# A minibinder against an actinomycete ATP/GTP-binding protein, replacement by replacement

The target is an ATP/GTP-binding protein from Actinomycetes, possibly a single domain of it: MAHDQLRLPSPQIEANPEGDQLVGLPTWLWLDDGAWGPVSAVASVPGVSVRAVARPARVEWAMGDGSTVRCDGPGTPYGSAGKSRTPGGPQGESPDCGHTYRTSSAGQRSSAFPVSATVHWAVTWAGAGESGVFPGLTTTSYAAFRVAESQALNNEG

The starting minibinder has 65 residues: MSKEILKAAFLAYLELQEKASERQKEYLKDSPDDYEMEPIRFTEEEKEKRVKEALKEFGIDYDED

Computed backbone of the complex, before any changes:
């Protein structure tokens, strides 16, 4: 029960832009890839040994604006896929995991959207000529994204 | 379907979580404040209790010891 939600590591949420996000500007989403990979363990009782493996399979992002973004992997770090472009164009969108906010977070509590990333882990086991599947595990990481209107809107005052 | 196989599987499931937490601590070493995270460790008593509860959900008698 309790281990289904908090026992696996919670990866660090990363985004570009690093500070405030902007309405209309693609936001890149990714998780620290150092925590993205299979984990296994072996346990034994007299006469039986079993190996279990957990693999991160997908990430579901709740963006705080009512949107959910589903990504099949940890996302691509900004700059690792960006060749020679500056941010802000259509080619400045994440290749695999991103979101473009259409409203600012000014109406939210604390003026920020509550963002979460939920990693779904697939868990299997094998041993003694048997194999099976455990219920998947999830881990959830949290962040708060302040989303501002474009510079023209915010600076015209 | 053997009780022993299922018990070993659930124990491996718990040890998997211990190993995952250790890996997370290793990756957080690049964040000095986060290097103080403690890995998950189950005591032997906790493992037995959790395995007993899991087997009960499979209809297996929780009186096993």
């Amino acid at each position: 029960m309790a281990h289904d939600q908090l026992r696996l590591p919670s990866p660090q949420i990363e985004a570009n832009p690093e500070g405030d996000q902007l309405v209309g500007l693609p936001t890149w989403l990714w998780l620290d890839d150092g925590a993205w990979g299979p984990v296994s363990a072996v346990a034994s009782v007299p006469g039986v040994s079993v190996r279990a493996v957990a693999r991160p399979a997908r990430v579901e992002w709740a963006m705080g604006d009512g949107s959910t973004v589903r990504c099949d992997g940890p996302g691509t770090p900004y700059g690792s896929a960006g060749k020679s472009r500056t941010p802000g164009g259509p080619q400045g969108e994440s290749p695999d995991c991103g979101h473009t906010y259409r409203t600012s977070s000014a109406g939210q509590r604390s003026s920020a959207f509550p963002v979460s990333a939920t990693v779904h882990w697939a868990v299997t086991w094998a041993g003694a000529g048997e194999s099976g599947v455990f219920p998947g595990l999830t881990t959830t990481s949290y962040a708060a994204f302040r989303v501002a209107e474009s510079q023209a809107l915010n600076n015209e005052g | 379907m053997s009780k022993e196989i299922l018990k070993a599987a659930f124990l491996a499931y718990l040890e998997l979580q211990e190993k995952a937490s250790e890996r997370q601590k290793e990756y957080l070493k690049d964040s000095p404040d986060d290097y103080e995270m403690e890995p998950i460790r189950f005591t032997e008593e906790e493992k037995e209790k959790r395995v007993k509860e899991a087997l009960k959900e499979f209809g297996i008698d929780y009186d096993e010891d």

The site is a largely hydrophobic surface of β-strands and loops, with the binder's first helix lying along it. Binder Ile5, Ala8 and Ala9 cover target Val45, Val48, Val50 and Trp125. Binder Tyr13 meets target Val123, Phe134 and Leu137, while binder Leu16 sits against target Val39, Ala41 and Ala52. Farther along, binder Gln24 reaches target Pro9 and Ser10.

Every structure and outcome here is a computational prediction; none is measured. Each variant is compared with the parent sequence, the best design so far.

## Arg50→Gln

The predicted effect of Arg50→Gln on binding is neutral. On the binder's second helix, arginine has no lasting partner, whereas glutamine hydrogen-bonds to target Gln5. Meanwhile, binder Ala9 loses target Phe134 and binder Tyr13 loses target Leu137, which may cancel the gain. The parent sequence stays.

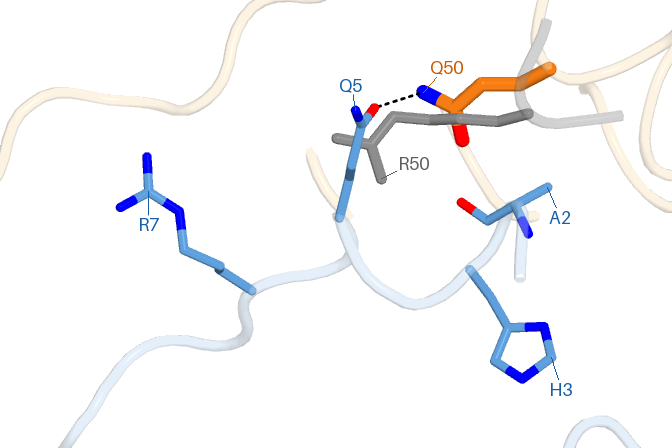
Arg50→Gln near target Gln5 and Arg7, with the old side chain gray, the new one orange and target residues blue. These views use one predicted model apiece and draw its polar contacts as dashes; the text counts only contacts that most of the models share.

## Ala12→Leu, Lys19→Tyr, Gln24→Val, Asp34→Ile

With these replacements together, predicted binding worsens greatly, and the binder cannot be placed reliably. In the parent sequence, Ala12 fits against target Ala43 and Val50, so leucine may be too bulky there. Binder Lys19 and Gln24 also touch the target, however, so the cause is unresolved. The set is dropped.

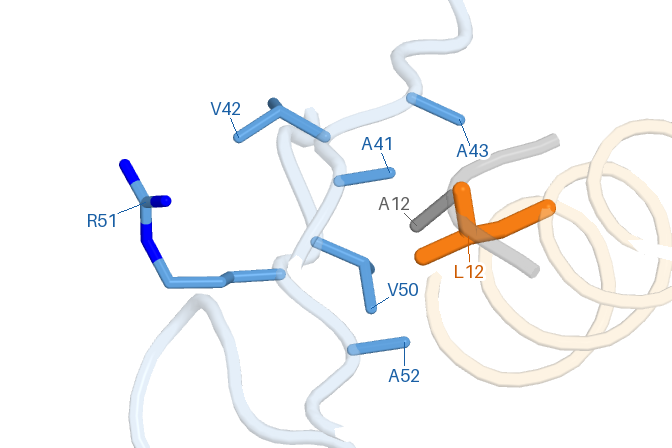
Ala12→Leu beside target Ala41, Ala43, Val50 and Ala52.

## Lys7→Arg

The Lys7→Arg variant is modelled as equivalent to the parent sequence and is not kept. Both side chains rest on target Val45, plausibly through the hydrocarbon stretch beneath their charge. Elsewhere, binder Tyr27 gains a hydrogen bond to target Asp32, while binder Arg23 leaves target Val39.

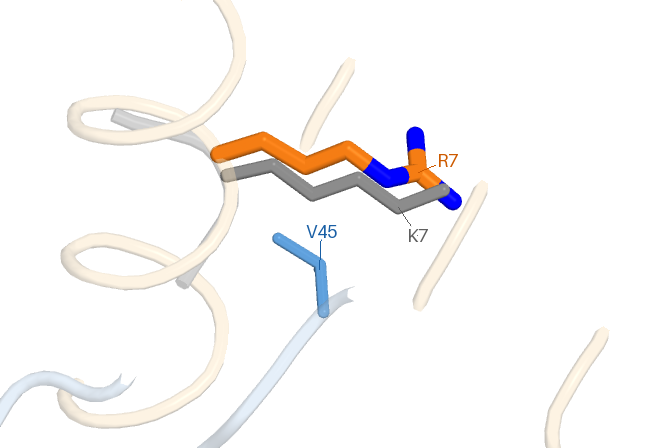
Lys7→Arg beside target Val45.

## Met1→Pro

Swapping in Met1→Pro is predicted to give a stronger binder. The N-terminal methionine only grazes target Glu130, and proline has no regular partner. Farther along, binder Tyr13 gains target Leu6 and binder Gln17 hydrogen-bonds to the backbone of target Gln5, although binder Ala12 loosens from target Val50. Proline often suits the start of a helix, so the benefit may be indirect. This variant becomes the parent sequence.

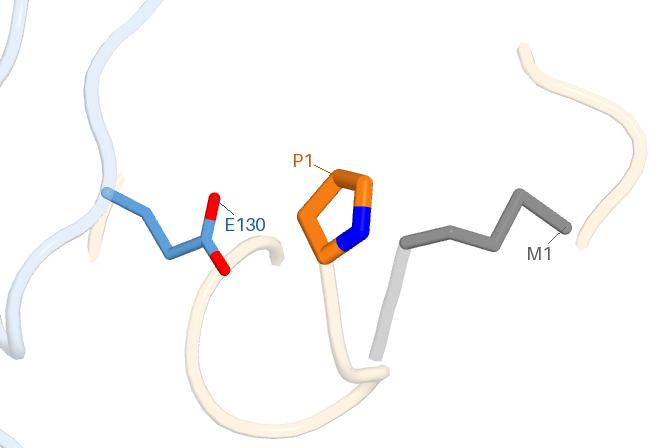
Met1→Pro near target Glu130.

## Tyr35→Ile

Tyr35→Ile is computed to be neutral for binding. Neither side chain at this loop position engages the target consistently, which probably explains the indifference, though binder Gln17 loses its bond to target Gln5. Tyrosine stays.

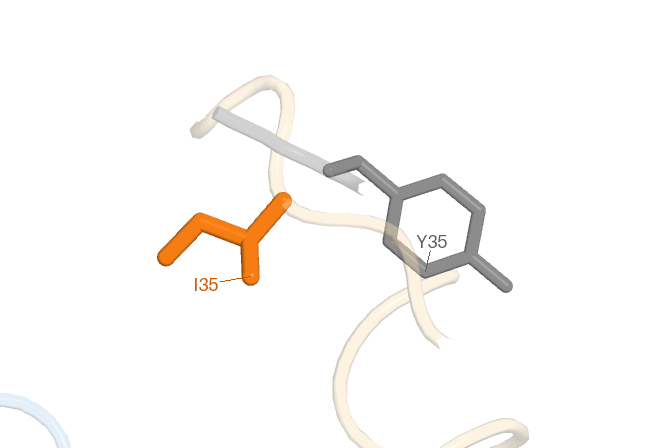
Tyr35→Ile, with no target residue near enough to draw.

## Gln17→Ile, Gln24→Asp, Tyr27→Leu, Arg41→Lys

Modelled binding worsens with this combination. Binder Ile17 cannot make glutamine's hydrogen bond to target Gln5, and it trades target Leu6 and Arg7 for Leu8. Binder Asp24 still meets target Pro9, now placing a charge beside a nonpolar ring, and binder Leu27 keeps target Gly34 and Ala35. Binder Ile40 also loses target Arg7. No single replacement can be blamed, and none is kept.

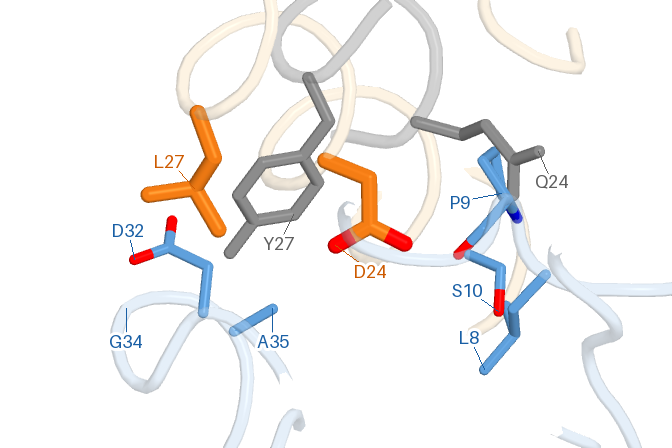
Tyr27→Leu and Gln24→Asp near target Pro9, Gly34 and Ala35.

## Glu4→Val, Tyr13→Ile, Tyr27→Phe, Glu38→Trp

Set against the parent sequence, this variant is a weaker predicted binder and is discarded. Binder Ile13 keeps target Leu6, Val123 and Phe134, but loses Leu137 and tyrosine's hydrogen bond to the Asp4 backbone. Binder Phe27 gives up target Ala35, while binder Val4 settles on target Val48. The losses may outweigh the gains, but their separate effects are unknown.

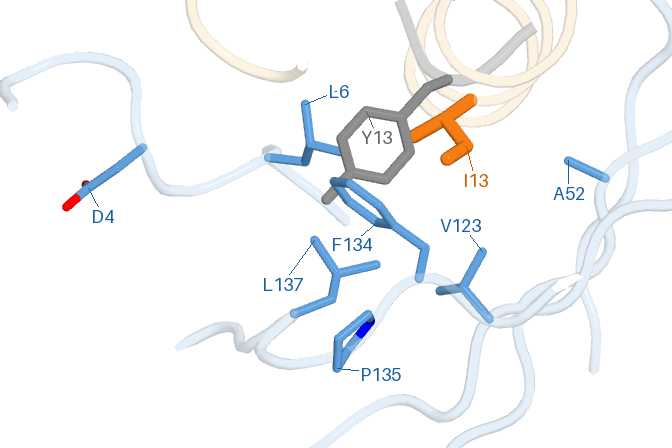
Tyr13→Ile among target Asp4, Leu6, Val123, Phe134 and Leu137.

## Phe10→Pro, Ala12→Val, Arg23→Val, Gln24→Ile

Swapping in this set is expected to weaken binding, so the parent sequence stands. Binder Pro10 loses target Phe134, and a proline within a helix interrupts its backbone hydrogen bonding. Distortion could explain why binder Ile5 leaves target Val48, Ala128 and Glu130. Yet binder Val12 also adds bulk against target Ala43, Ala52 and Phe134, and binder Val23 forfeits a hydrogen bond to target Pro38, so proline is only one suspect.

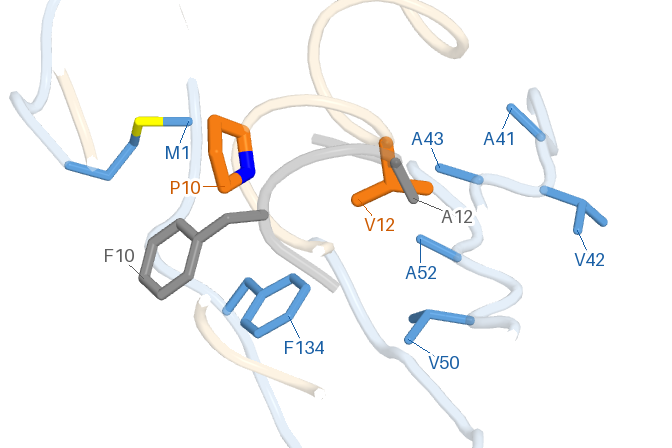
Ala12→Val and Phe10→Pro near target Ala43, Ala52 and Phe134.

## Ala9→Val, Leu11→Ala, Tyr13→Glu, Leu16→Arg

The predicted effect of these replacements is strongly unfavorable, with no dependable model of the complex. In the parent sequence, Leu16 nestles among target Val39, Ala41, Ala52 and Ala54, and Tyr13 covers neighboring hydrophobic residues. Burying charges here would strip them of water without supplying a partner. Binder Val9 might also crowd target Trp125. Both explanations are inferences, and the set is dropped.

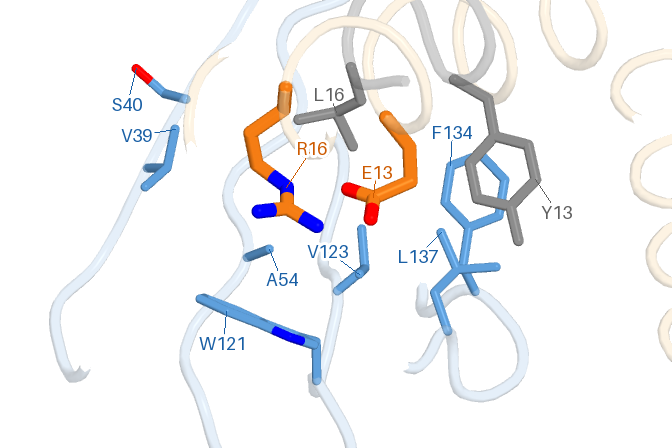
Leu16→Arg and Tyr13→Glu near target Val39, Ala54, Val123 and Phe134.

## Glu4→Leu, Glu15→Val, Gln24→Leu, Met37→Ser

Computed binding worsens with this group, which is not kept. The binder shifts, taking its residue 24 from target Pro9 to Leu31, Thr140 and Ser141. Binder Leu4 lies on target Val45 and Val48, and binder Val15 on target Ala41, but binder Tyr13, Gln17 and Lys19 all lose interactions. New hydrophobic contacts do not guarantee a better design.

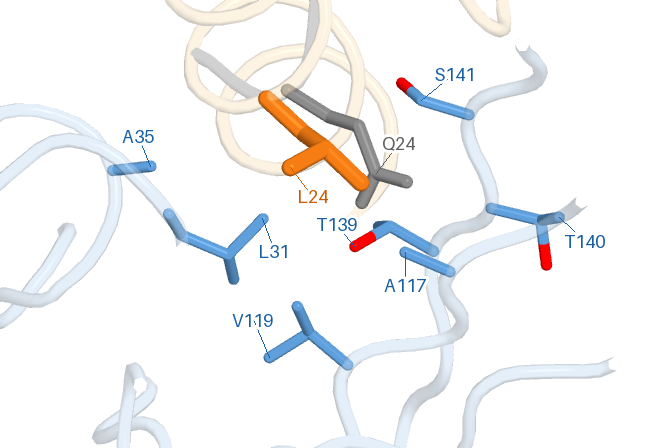
Gln24→Leu near target Leu31, Thr140 and Ser141, with the old binder laid onto the new pose.

## Tyr13→Leu, Gln17→Tyr, Lys19→His, Ile40→Glu

This variant is predicted to bind more weakly than the parent sequence, which stays. Binder Leu13 retains only target Phe134, binder Tyr17 loses the hydrogen bond to target Gln5, and binder His19 preserves lysine's contacts. In the binder's loop, Glu40 loses target Arg7 despite their opposite charges. Any of these losses could contribute.

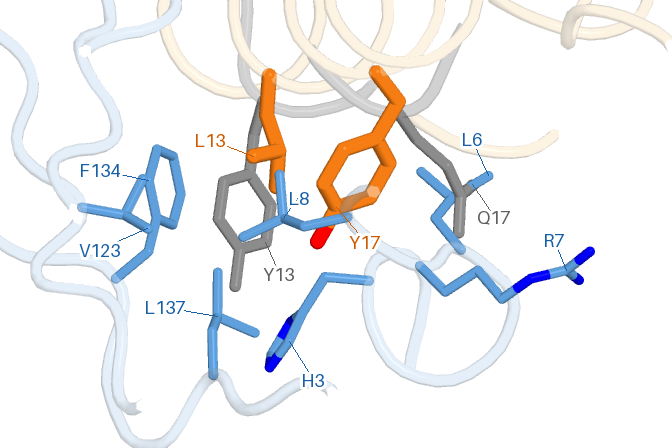
Tyr13→Leu and Gln17→Tyr near target Leu6, Arg7, Leu8 and Phe134.

## Tyr13→Lys

Swapping in Tyr13→Lys leaves an equally good binder in the prediction. Of tyrosine's partners, lysine keeps only target Phe134. Binder Tyr27 may compensate by gaining target Pro11 and a hydrogen bond to the Gln12 backbone. Tyrosine stays, but it is evidently replaceable, so its removal alone does not explain the earlier setbacks.

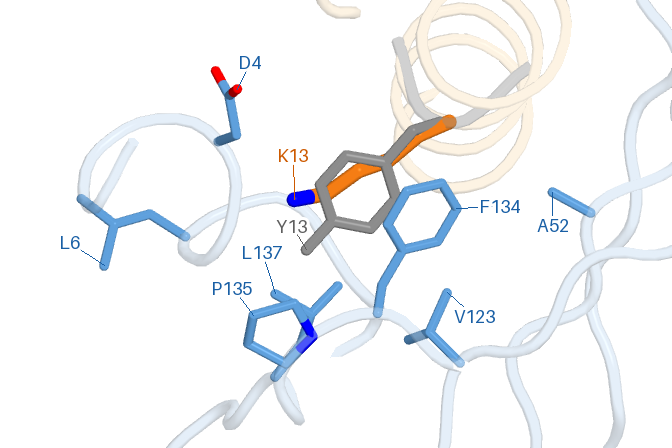
Tyr13→Lys among target Leu6, Val123, Phe134 and Leu137.

## Gln24→Ala

The modelled effect of Gln24→Ala is neutral. Alanine still reaches target Pro9, suggesting that a methyl group suffices for this contact. Binder Arg50 gains a salt bridge to target Asp4, while binder Gln17 loses its bond to target Gln5. The replacement is not adopted.

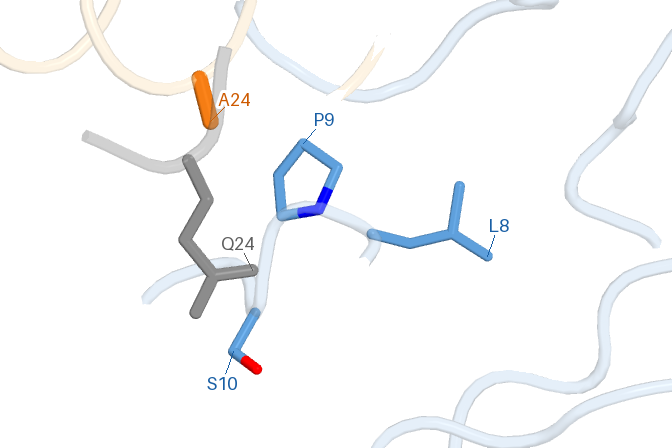
Gln24→Ala beside target Leu8, Pro9 and Ser10.

## Lys19→Phe

With Lys19→Phe, predicted binding improves. Lysine touches target Ala41 and hydrogen-bonds to the Ser40 backbone, whereas phenylalanine lies against target Val39. The binder also repositions: its Tyr13 and Gln17 leave target Leu6, its Tyr13 hydrogen-bonds to the backbone of target Pro135, and its Pro1 meets target Glu130. A nonpolar side chain probably suits the valine better, though the new placement may matter as much. This becomes the parent sequence.

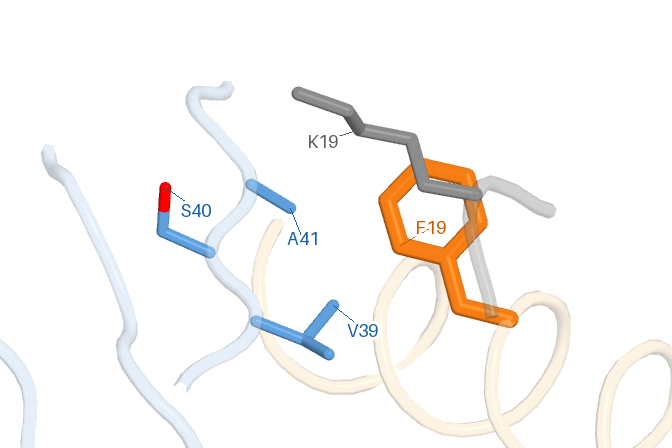
Lys19→Phe beside target Val39, Ser40 and Ala41.

## Leu16→Tyr

The Leu16→Tyr variant is a far weaker predicted binder than the parent sequence, and finds no convincing position on the target. Leucine fits against target Val39, Ser40, Ala41, Ala52 and Val53. Tyrosine is larger and ends in a polar hydroxyl. Like the earlier arginine result, this suggests a tight, nonpolar space, and here the replacement is isolated. Leucine stays.

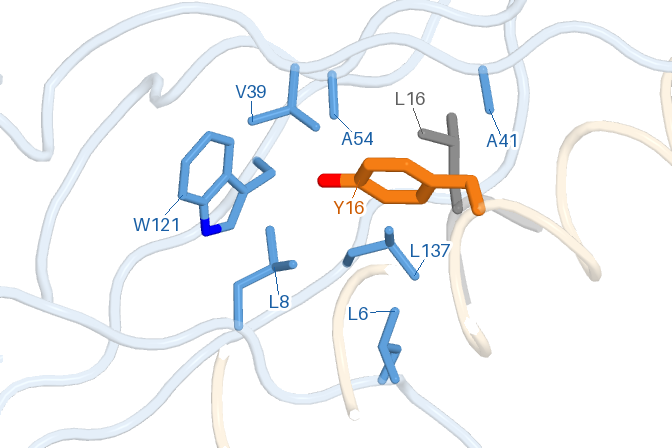
Leu16→Tyr among target Val39, Ala41, Ala54 and Trp121.

## Glu4→Lys, Glu15→Asp, Tyr27→Leu, Asp65→Asn

Swapping in this set is predicted to strengthen binding. Binder Lys4 keeps target Val45, adds Val48 and hydrogen-bonds to the Pro46 backbone; unlike glutamate, lysine can donate to a carbonyl. Binder Leu27 keeps target Thr139 and adds Gln12 and Thr140. The shorter binder Asp15 only brushes target Ala41 and Val42, and binder Asn65 stays off the interface.

The new contacts point to binder positions 4 and 27, but neither is isolated, and Tyr27→Leu also appears in an earlier losing set. All four replacements enter the parent sequence.

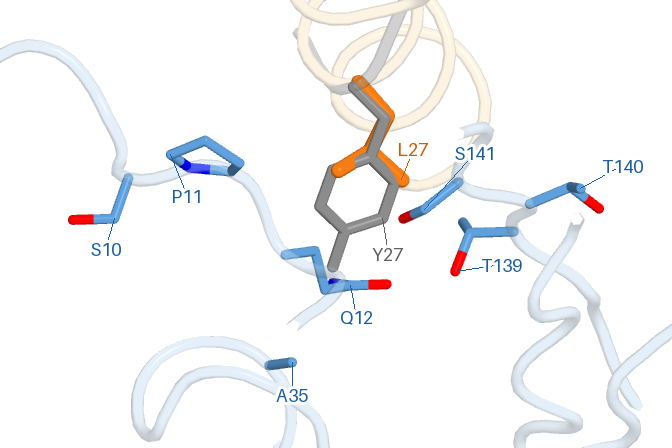
Tyr27→Leu near target Gln12, Thr139 and Thr140.

## Met37→Phe

Met37→Phe is neutral for predicted binding. Neither residue at this loop position holds a target contact, so the ring appears to have nothing to cover. Binder Tyr35 gains target Tyr142 without evident benefit. Methionine stays.

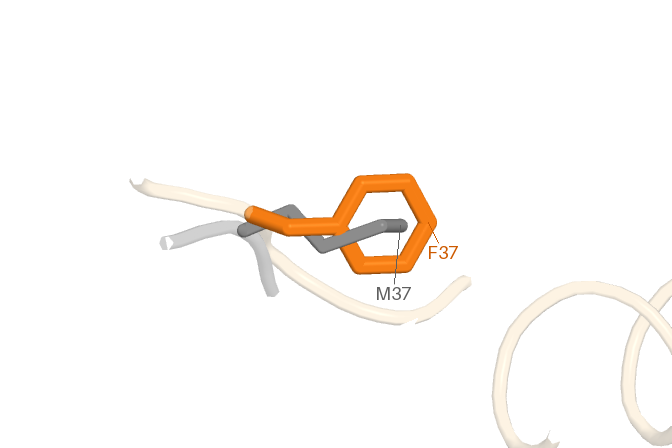
Met37→Phe, with no target residue near enough to draw.

## Phe19→Met

With Phe19→Met, modelled binding holds. Methionine covers target Val39 just as phenylalanine does, suggesting that nonpolar surface matters here more than an aromatic ring. The parent sequence keeps phenylalanine.

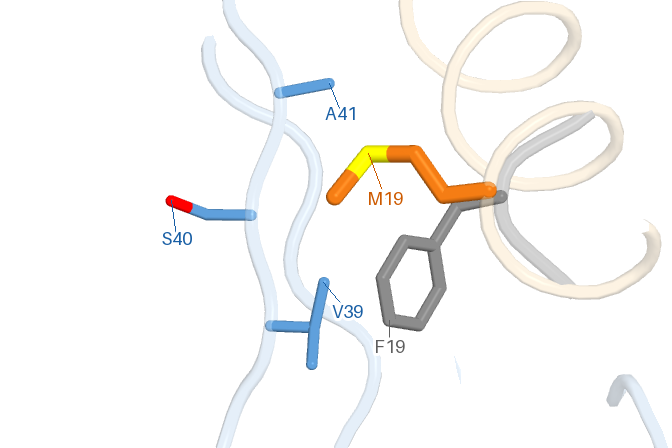
Phe19→Met beside target Val39, Ser40 and Ala41.

## Gln17→Ile

The Gln17→Ile variant is computed to bind about as well as the parent sequence and is not kept. Both side chains merely skim target Leu137. Glutamine's bond to target Gln5 is already absent in this placement, so there is probably little to lose.

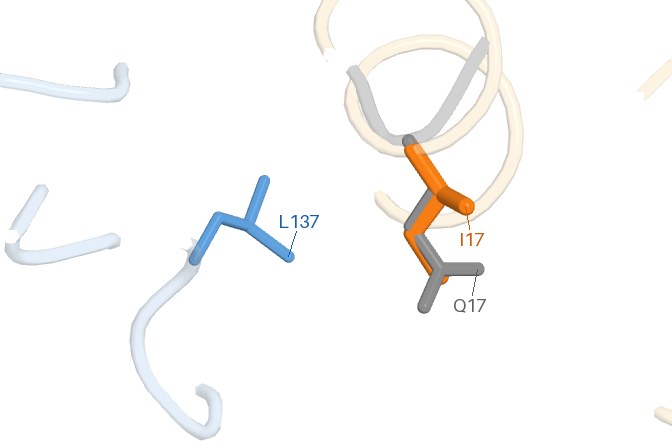
Gln17→Ile near target Leu137.

## The best design and what the target wants

The best design carries Met1→Pro, Glu4→Lys, Glu15→Asp, Lys19→Phe, Tyr27→Leu and Asp65→Asn. It is predicted to bind far better than the start, with a confidently modelled interface.

Its sequence is: PSKKILKAAFLAYLDLQEFASERQKELLKDSPDDYEMEPIRFTEEEKEKRVKEALKEFGIDYDEN

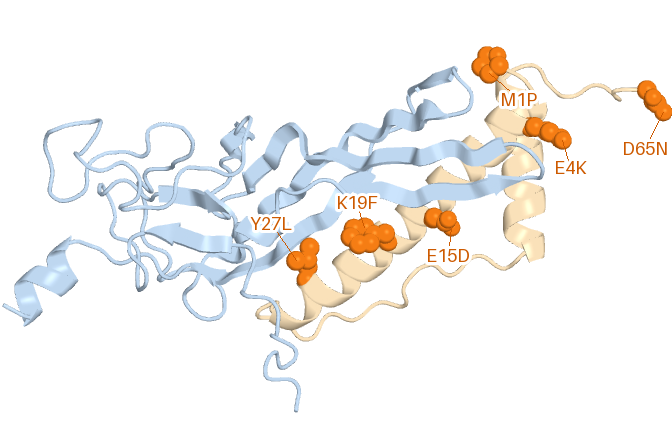
The final complex, with the target pale blue, the binder pale orange and side chains that differ from the start as orange spheres.

The predictions favor a helix with a mostly nonpolar face laid along the target's strands. Binder Ile5, Leu6, Ala8, Ala9 and Phe10 cover the patch around target Val45, Val48, Val50, Trp125 and Phe134. The clearest preferences are leucine at binder position 16 and a nonpolar residue, phenylalanine or methionine, at 19 against target Val39. Binder Tyr13 spans target Val123, Phe134, Pro135 and Leu137, although lysine is tolerated there in an earlier parent sequence.

Toward the ends of the helix, the predictions favor binder Pro1 and, as part of a group, Lys4 and Leu27. In the final placement, binder Arg23, Gln24, Leu27, Leu28, Ser31 and Pro32 extend the interface along target Thr139 to Ala144.

They argue against larger polar residues at binder position 16 and, on the weaker evidence of combined replacements, against extra bulk at 9 or 12 and proline inside the helix. Single replacements at binder positions 35, 37 and 50, away from the main contact face, bring no predicted gain.